# Side-chain swaps in an antibody Fv against an ASCH domain protein

How do you grip a surface where acids and bases sit right beside exposed hydrophobic groups? That was the problem at this site on an ASCH domain-containing protein from the bacterial candidate phyla, spread over helices, strands and loops. Nothing here was measured: all structures and outcomes are predictions.

Target: MDHVAILNKQWKIIPKLLNRQKTIESRWLKNRSAPWDRVRAGDVVYFKEAGEPVTLRAEVSGVEQYESLTSEKIKEIISLYGGEGKIFLNNPDNLDWFLPKRYCILIFIKNVSEIDPFHIDKLGYGTGAAWMCVGDINAVKKI

Starting Fv: VH: QVQLQQPGAEVVKPGASVRLSCKASGYTSTNSAMNWVKQRPGQGLEWIGNIEFYDGFVNHNEKFKSKATLTADTSSSTAYMQLSSLTSDDSAVYYCARHYGFSDLILYWGQGTTLTVSS VL: DVQMTQSPASLSVSVGETVTITCRASENIGYYLAWYQQKQGKSPQLLVYAVDLLGAGVPSRFSGSGSGTQYSLKINSLQSEDFGSYYCQHINSALVTFGSGTKLEIK

The two are predicted to dock like this:
């Protein structure tokens, strides 16, 4: 299954993916939403910045999902997976942003490569969606 | 349950090379790295580097970059470290160590191989 | 690169005493700190991670604390099986750094 991850342009995540500094895409959620239970090892993720074309491709090597998060579990996850740039945390000492979150999904990635850029059609996906479970990338690729 | 198997001892002559092995079992993923750690008699732990099984990517401690060559065989779940141009300073216990799942936390340790470089 | 310095380097203590070992990092390492115990002739074993979370099966007489650049491991009512060496470690998959080590010896 193919996915599109939409990145905040100001965080400059694309270079960190290319240099293997960032090896985990994380989602921290109040409610279960995409890609919860919809992404698996062997899936493909395409990366774009908001307002820009897709430029990177990677493979999903594994997925870990956490529910019923507590502050102690959040600290544990950050300690285990949050190494500098790996998840990309702006302030690893500040748990306040995480406290309202109830769900975490960690998406481990490998084989990051640059690809010829292409635009996608987001029709049918929610406004401000940061992750699209698209099935086949060719179904959303613009000619 | 994760287990890391290392030979107990190796005795080699100065100037030679040796290849140390570490076989992992009970691990469900090939994504985590195998670390190598040196400990001289009565000394602390010194990280040599690690290798990712999936693609063979190596992170080195710069101090050991020319001394140690890390390789892995994914099909046998075995990591290797070759030490070259051996001197008495290379006499040490060498541990392999591996992470908890996909995490950065080193949790599993081999029993160590005691390398003796002796004429 | 993060440098990790432990103090004291060695300590002679008696069973039943309370011991505190410190670890200083050259930069802020947040929650990315583990402690390992190594008994003589054995492999290191995880003791504490995330500064203050005990590893599986670790007795409650062990506790970790600290933040920023300064961290501590405390052993209350030291037992005979606690003698050996202790290492802090910066949790990082790309550059693993162990502290200089602290050896606990029987007084």
């Amino acid at each position: 299954m193919d996915h599109v991850a939409i990145l905040n342009k100001q965080w400059k995540i694309i270079p960190k993916l290319l240099n293997r500094q960032k090896t985990i895409e994380s989602r921290w959620l109040k409610n279960r939403s995409a890609p919860w239970d919809r992404v698996r090892a062997g899936d493909v993720v395409y990366f774009k910045e908001a307002g820009e074309p897709v430029t990177l491709r990677a493979e999903v090597s594994g997925v870990e999902q956490y529910e019923s998060l507590t502050s102690e579990k959040i600290k544990e996850i950050i300690s285990l997976y949050g190494g500098e740039g790996k998840i990309f945390l702006n302030n690893p000492d500040n748990l306040d942003w995480f406290l309202p979150k109830r769900y975490c999904i960690l998406i481990f990635i490998k084989n990051v490569s640059e690809i010829d850029p292409f635009h996608i059609d987001k029709l049918g996906y929610g406004t401000g969606a940061a992750w699209m479970c698209v099935g086949d990338i060719n179904a959303v690729k613009k000619i | 349950q994760v287990q890391l198997q290392q030979p107990g001892a190796e005795v080699v002559k100065p100037g030679a090379s040796v290849r140390l092995s570490c076989k992992a079992s009970g691990y469900t993923s090939t994504n985590s790295a195998m670390n190598w750690v040196k400990q001289r008699p009565g000394q602390g732990l010194e990280w040599i580097g690690n290798i990712e099984f999936y693609d063979g990517f190596v992170n080195h401690n710069e101090k050991f970059k020319s001394k140690a060559t890390l390789t892995a065989d994914t099909s046998s779940s075995t990591a290797y470290m070759q030490l070259s141009s051996l001197t008495s300073d290379d006499s040490a216990v060498y541990y392999c160590a591996r992470h908890y799942g996909f995490s950065d936390l080193i949790l599993y340790w081999g029993q160590g191989t005691t390398l003796t470089v002796s004429s | 690169d993060v440098q990790m310095t432990q103090s004291p380097a060695s300590l002679s203590v008696s069973v039943g005493e309370t011991v505190t070992i410190t670890c200083r990092a050259s930069e802020n390492i947040g929650y990315y700190l583990a402690w390992y115990q190594q008994k003589q002739g054995k492999s290191p074993q995880l003791l504490v991670y995330a500064v203050d979370l005990l590893g599986a099966g670790v007795p409650s007489r062990f506790s970790g604390s600290g933040s920023g650049t300064q961290y501590s491991l405390k052993i209350n009512s030291l037992q005979s099986e606690d003698f050996g060496s202790y290492y802090c470690q910066h949790i990082n998959s790309a550059l693993v750094t162990f502290g200089s080590g602290t050896k606990l010896e029987i007084k």

H: and L: mark the binder's heavy and light chains, and unprefixed residues belong to the target. Numbering is sequential along each chain. Each mutant was built from, and compared with, the best design so far.

## L:A50W

Once L:A50W was introduced, the Fv became a far weaker predicted binder. L:Ala50, in CDR-L2, had only grazed helical Lys75 and Ser79, and the mutant had no reliable docked position. An indole probably needed more room than the helix left, so alanine stayed.

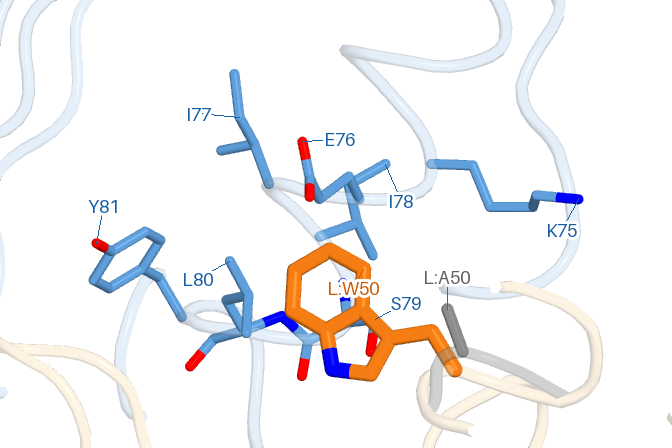
L:A50W laid onto the earlier pose near Lys75 and Ser79, with the old side chain gray, the new one orange and target residues blue. Throughout, dashed lines are the polar contacts of just the one model drawn; the discussion ignores those that don't recur across predictions.

## H:L105F

H:L105F made predicted binding much weaker. H:Leu105, in CDR-H3, had rested against Leu80, whereas the mutant could not be placed with confidence. Both side chains are hydrophobic, so the ring's size and shape were the likely trouble. Leucine was kept.

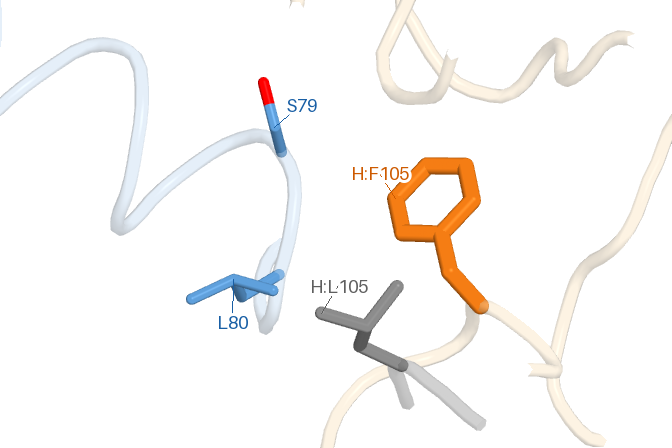
H:L105F beside Ser79 and Leu80.

## H:N31S + L:L53F

With H:N31S + L:L53F, computed binding suffered badly. H:Asn31 in CDR-H1 had hydrogen-bonded to Ser61, and L:Leu53 in CDR-L2 had lain against Glu72, Lys75 and Glu76. The mutant's placement was uncertain, and this pair alone could not apportion the blame. Neither swap was kept.

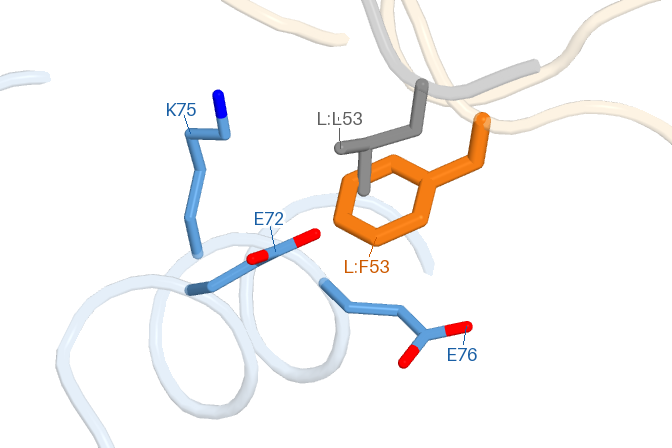
L:L53F beside Glu72, Lys75 and Glu76.

## L:L53F

On its own, L:L53F seemed to hurt predicted binding, and again no dependable pose emerged. Leucine may have fitted the aliphatic stems of those charged helix residues better than a rigid ring. The loss was smaller than the pair's, suggesting that H:N31S had added a cost. The starting design remained the best so far.

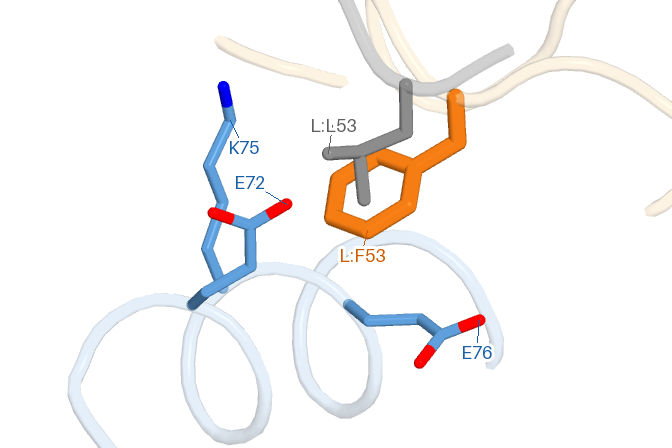
L:L53F with Glu72, Lys75 and Glu76.

## H:E52D

When introduced into this binder, H:E52D improved predicted binding. This CDR-H2 position formed a salt bridge to Arg20 before and after, and neighboring H:Asp55 now packed against that arginine too. The shorter acid perhaps let the loop settle more snugly. This became the best design so far.

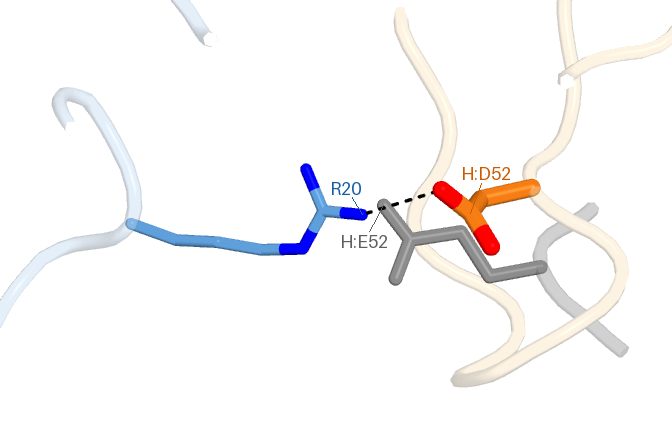
H:E52D next to Arg20.

## H:F53P + H:F102R + H:S103T

H:F53P + H:F102R + H:S103T boosted predicted affinity. In CDR-H3, H:Arg102 preserved the phenylalanine's contact with Phe108 and added hydrogen bonding to the side chain and backbone of Ser61. Arginine can do both jobs, having a hydrocarbon stem and a polar tip. H:Thr103 lay against Leu80 and Tyr81, as serine had, while CDR-H2 position 53 made no lasting contact either way.

Elsewhere, H:Tyr54 gained a hydrogen bond to Lys110, while packing was lost between H:Asp55 and Arg20 and between L:Tyr32 and Gly83. No swap was isolated for credit, and all three were carried forward.

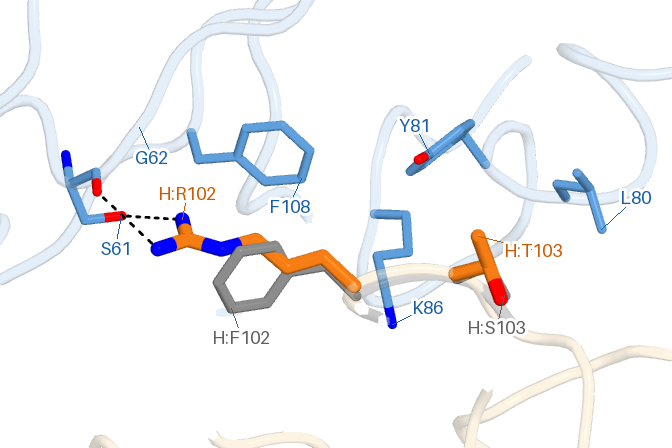
H:F102R and H:S103T among Ser61, Leu80, Tyr81 and Phe108.

## H:Y54N + L:G30K + L:N92E

Once H:Y54N + L:G30K + L:N92E went in, the Fv became a much weaker binder in the model. Asparagine lost both the packing and the hydrogen bond that H:Tyr54 had made with Lys110. L:Lys30 in CDR-L1 met Pro92, which glycine had only brushed. L:Glu92 in CDR-L3 reached Gly83, and the L:Tyr31 backbone hydrogen-bonded to Ser79.

Losing the tyrosine plausibly outweighed these additions, though either light-chain swap could also have hurt. The set was dropped.

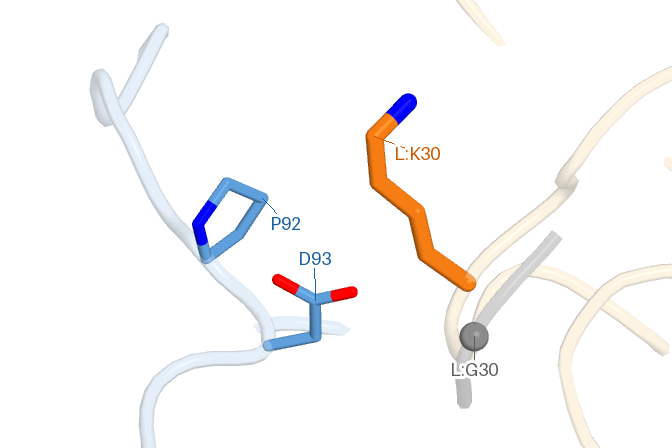
L:G30K near Pro92 and Asp93.

## H:T103R

H:T103R made computed binding far weaker, leaving no trustworthy pose. Serine and threonine had both fitted against Leu80 and Tyr81, so a long, charged side chain was probably too much for that space. Threonine stayed.

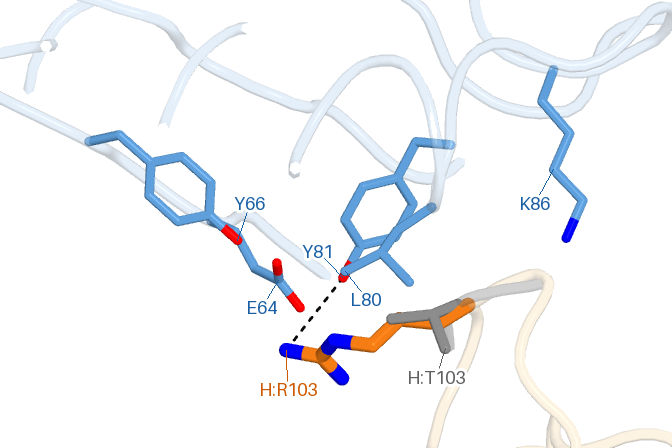
H:T103R near Leu80, Tyr81 and Lys86.

## H:D104Y + L:Y31D

As for H:D104Y + L:Y31D, predicted binding suffered severely. H:Asp104 had paired its charge with Lys86 and hydrogen-bonded to Leu80, backbone to backbone. L:Tyr31 had lain across Lys75, Asp93 and Leu95.

The mutant could not be docked convincingly. One swap removed a charge partner and the other replaced a broad ring with an acid near Asp93, so either might have been responsible. Both were discarded.

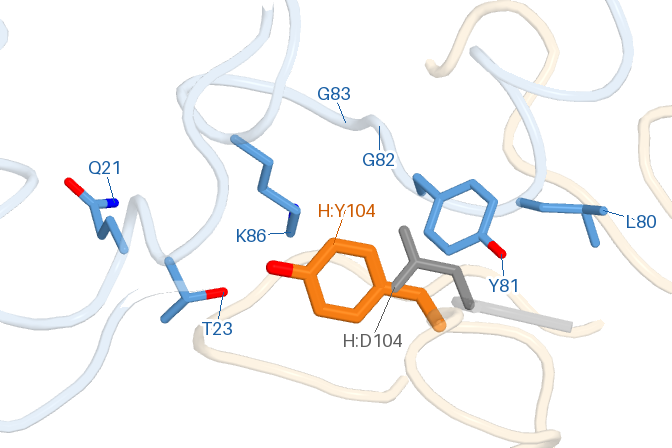
H:D104Y near Leu80 and Lys86.

## H:D55R + L:Y49F

At first look, H:D55R + L:Y49F seemed very damaging to predicted binding, and the binding mode became uncertain. H:Asp55 had formed a salt bridge with Arg20, which an arginine would be expected to repel. Framework residue L:Tyr49 had touched Glu76 and Leu80 and hydrogen-bonded to Glu76, a role that phenylalanine lacks the hydroxyl for. The effects were not separated, and neither swap survived.

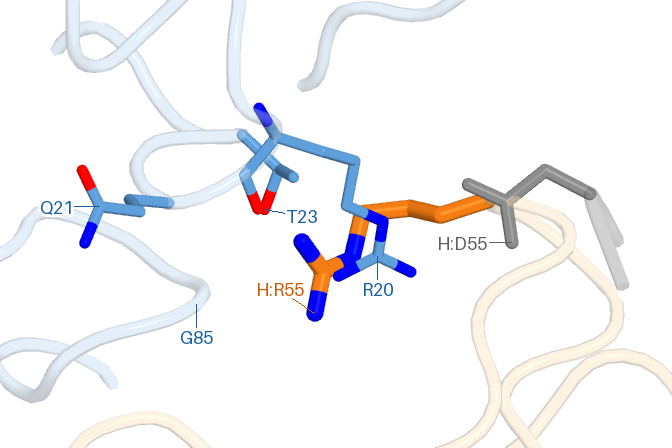
H:D55R laid onto the earlier pose beside Arg20.

## H:Y100K + L:Y32R

Introduced together, H:Y100K + L:Y32R improved modelled binding. In CDR-L1, L:Tyr32 had contacted Ile78, Ser79 and Gly82, whereas arginine lay against Ser79 and Pro92. L:Asn28 also gained packing on Asp93. CDR-H3 position 100 had no persistent target contact as either residue.

These contacts did not clearly explain the gain or show which swap supplied it. The pair became part of the best design so far.

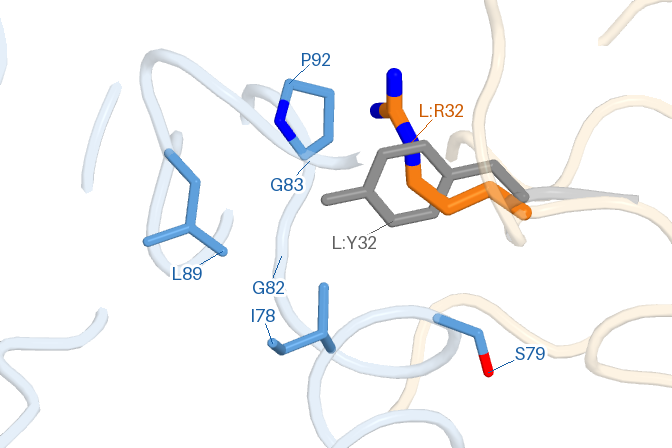
L:Y32R among Ile78, Ser79, Gly82 and Pro92.

## H:F57Y

The H:F57Y mutation left predicted affinity about the same. Either ring at this CDR-H2 position leaned on Arg20, as aromatics often do with arginine, and the hydroxyl apparently added little. Phenylalanine was retained.

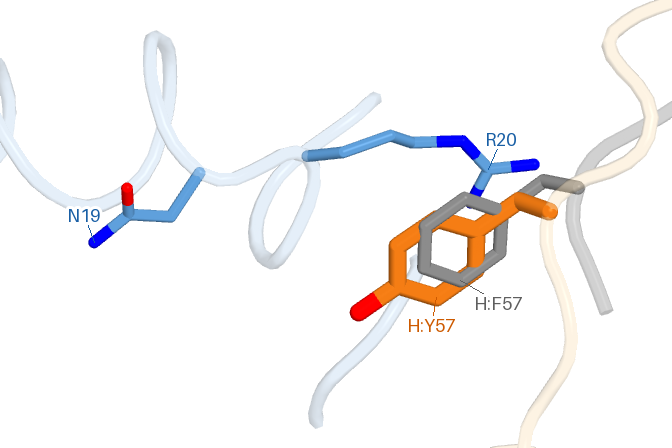
H:F57Y beside Asn19 and Arg20.

## H:R102P + L:D52E

Once H:R102P + L:D52E was introduced, the Fv became a far weaker predicted binder. Proline still touched Phe108 but lost the hydrogen bonding to Ser61, while L:Glu52 in CDR-L2 maintained the aspartate's salt bridge to Lys75. H:Asp104 gained packing on Lys86 and L:Ile91 on Ser79, but L:Asn28 lost its packing on Asp93 and L:Tyr31 on Leu95.

Proline, which also constrains the backbone, was the likelier culprit, although it was not tried alone. Both swaps were rejected.

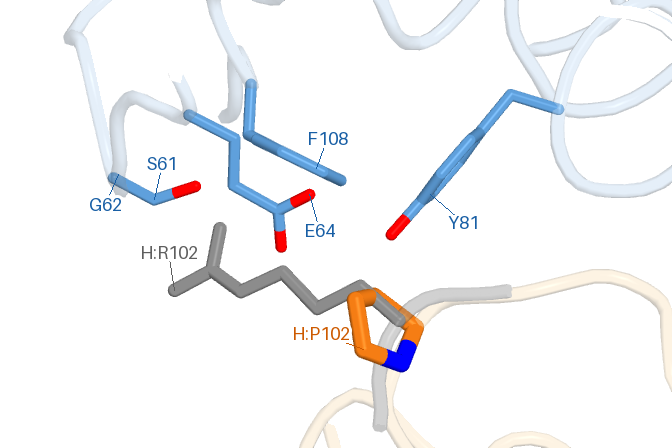
H:R102P near Ser61 and Phe108.

## H:F57Y + L:I91Y

H:F57Y + L:I91Y made essentially no difference to predicted binding. H:Tyr57 again rested on Arg20. In CDR-L3, L:Tyr91 packed against and hydrogen-bonded to Ser79, which isoleucine had scarcely reached. H:Asp104 gained packing on Lys86 and L:Ser93 on Gly85, but L:Asn28 lost its hydrogen bond to Asp93. Since H:F57Y alone had been neutral, the gains and losses accompanying L:I91Y may have cancelled. The pair was not adopted.

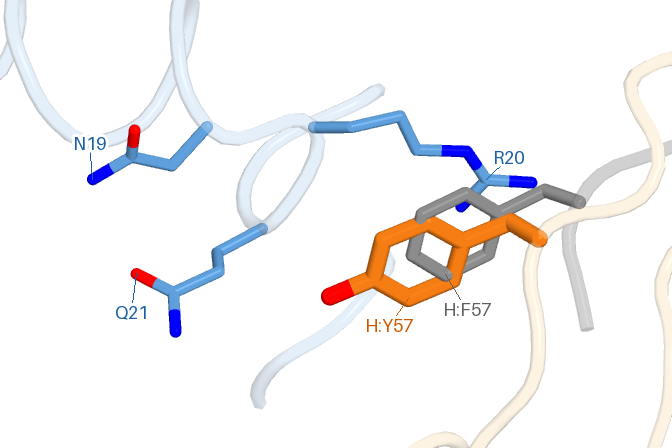
H:F57Y near Asn19, Arg20 and Gln21.

## What this target wants from a binder

The best design overall carried H:E52D + H:F53P + H:Y100K + H:F102R + H:S103T + L:Y32R. It was predicted to bind far better than the start, with a confidently modelled interface.

Final Fv: VH: QVQLQQPGAEVVKPGASVRLSCKASGYTSTNSAMNWVKQRPGQGLEWIGNIDPYDGFVNHNEKFKSKATLTADTSSSTAYMQLSSLTSDDSAVYYCARHKGRTDLILYWGQGTTLTVSS VL: DVQMTQSPASLSVSVGETVTITCRASENIGYRLAWYQQKQGKSPQLLVYAVDLLGAGVPSRFSGSGSGTQYSLKINSLQSEDFGSYYCQHINSALVTFGSGTKLEIK

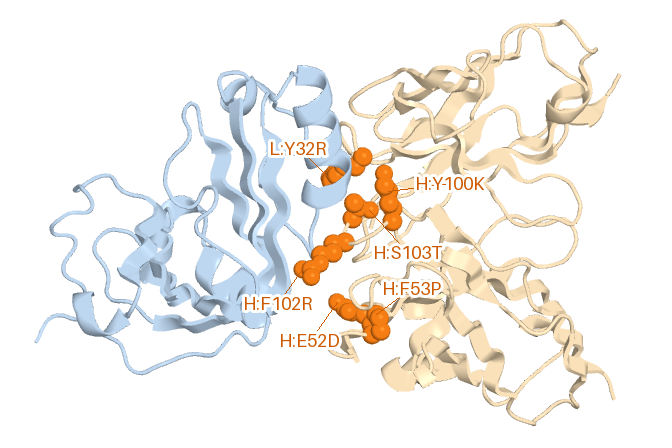
The final complex, with the target pale blue, the binder pale orange and side chains changed from the start as orange spheres.

The predictions favored meeting the target's basic residues with acids: H:Asp52 and H:Asp55 at Arg20, H:Asp104 at Lys86, and L:Asp52 at Lys75. They also favored aromatics alongside long charged side chains, with H:Tyr54 at Lys110, H:Tyr or Phe57 at Arg20, L:Tyr31 at Lys75 and L:Tyr49 at Glu76. The best design used H:Arg102 to span Ser61 and Phe108, and L:Arg32 against Ser79 and Pro92. Apart from H:Asp52 and the choice of ring at H:57, these preferences rested on contacts and combined swaps.

The clearest predicted warning was against extra bulk facing the helical stretch from Glu72 to Tyr81. There the predictions favored compact L:Ala50 and H:Thr103 and aliphatic L:Leu53 and H:Leu105, since a larger replacement at each hurt on its own. They also argued against giving up established salt bridges or hydrogen bonds, and new contacts alone did not ensure a better design.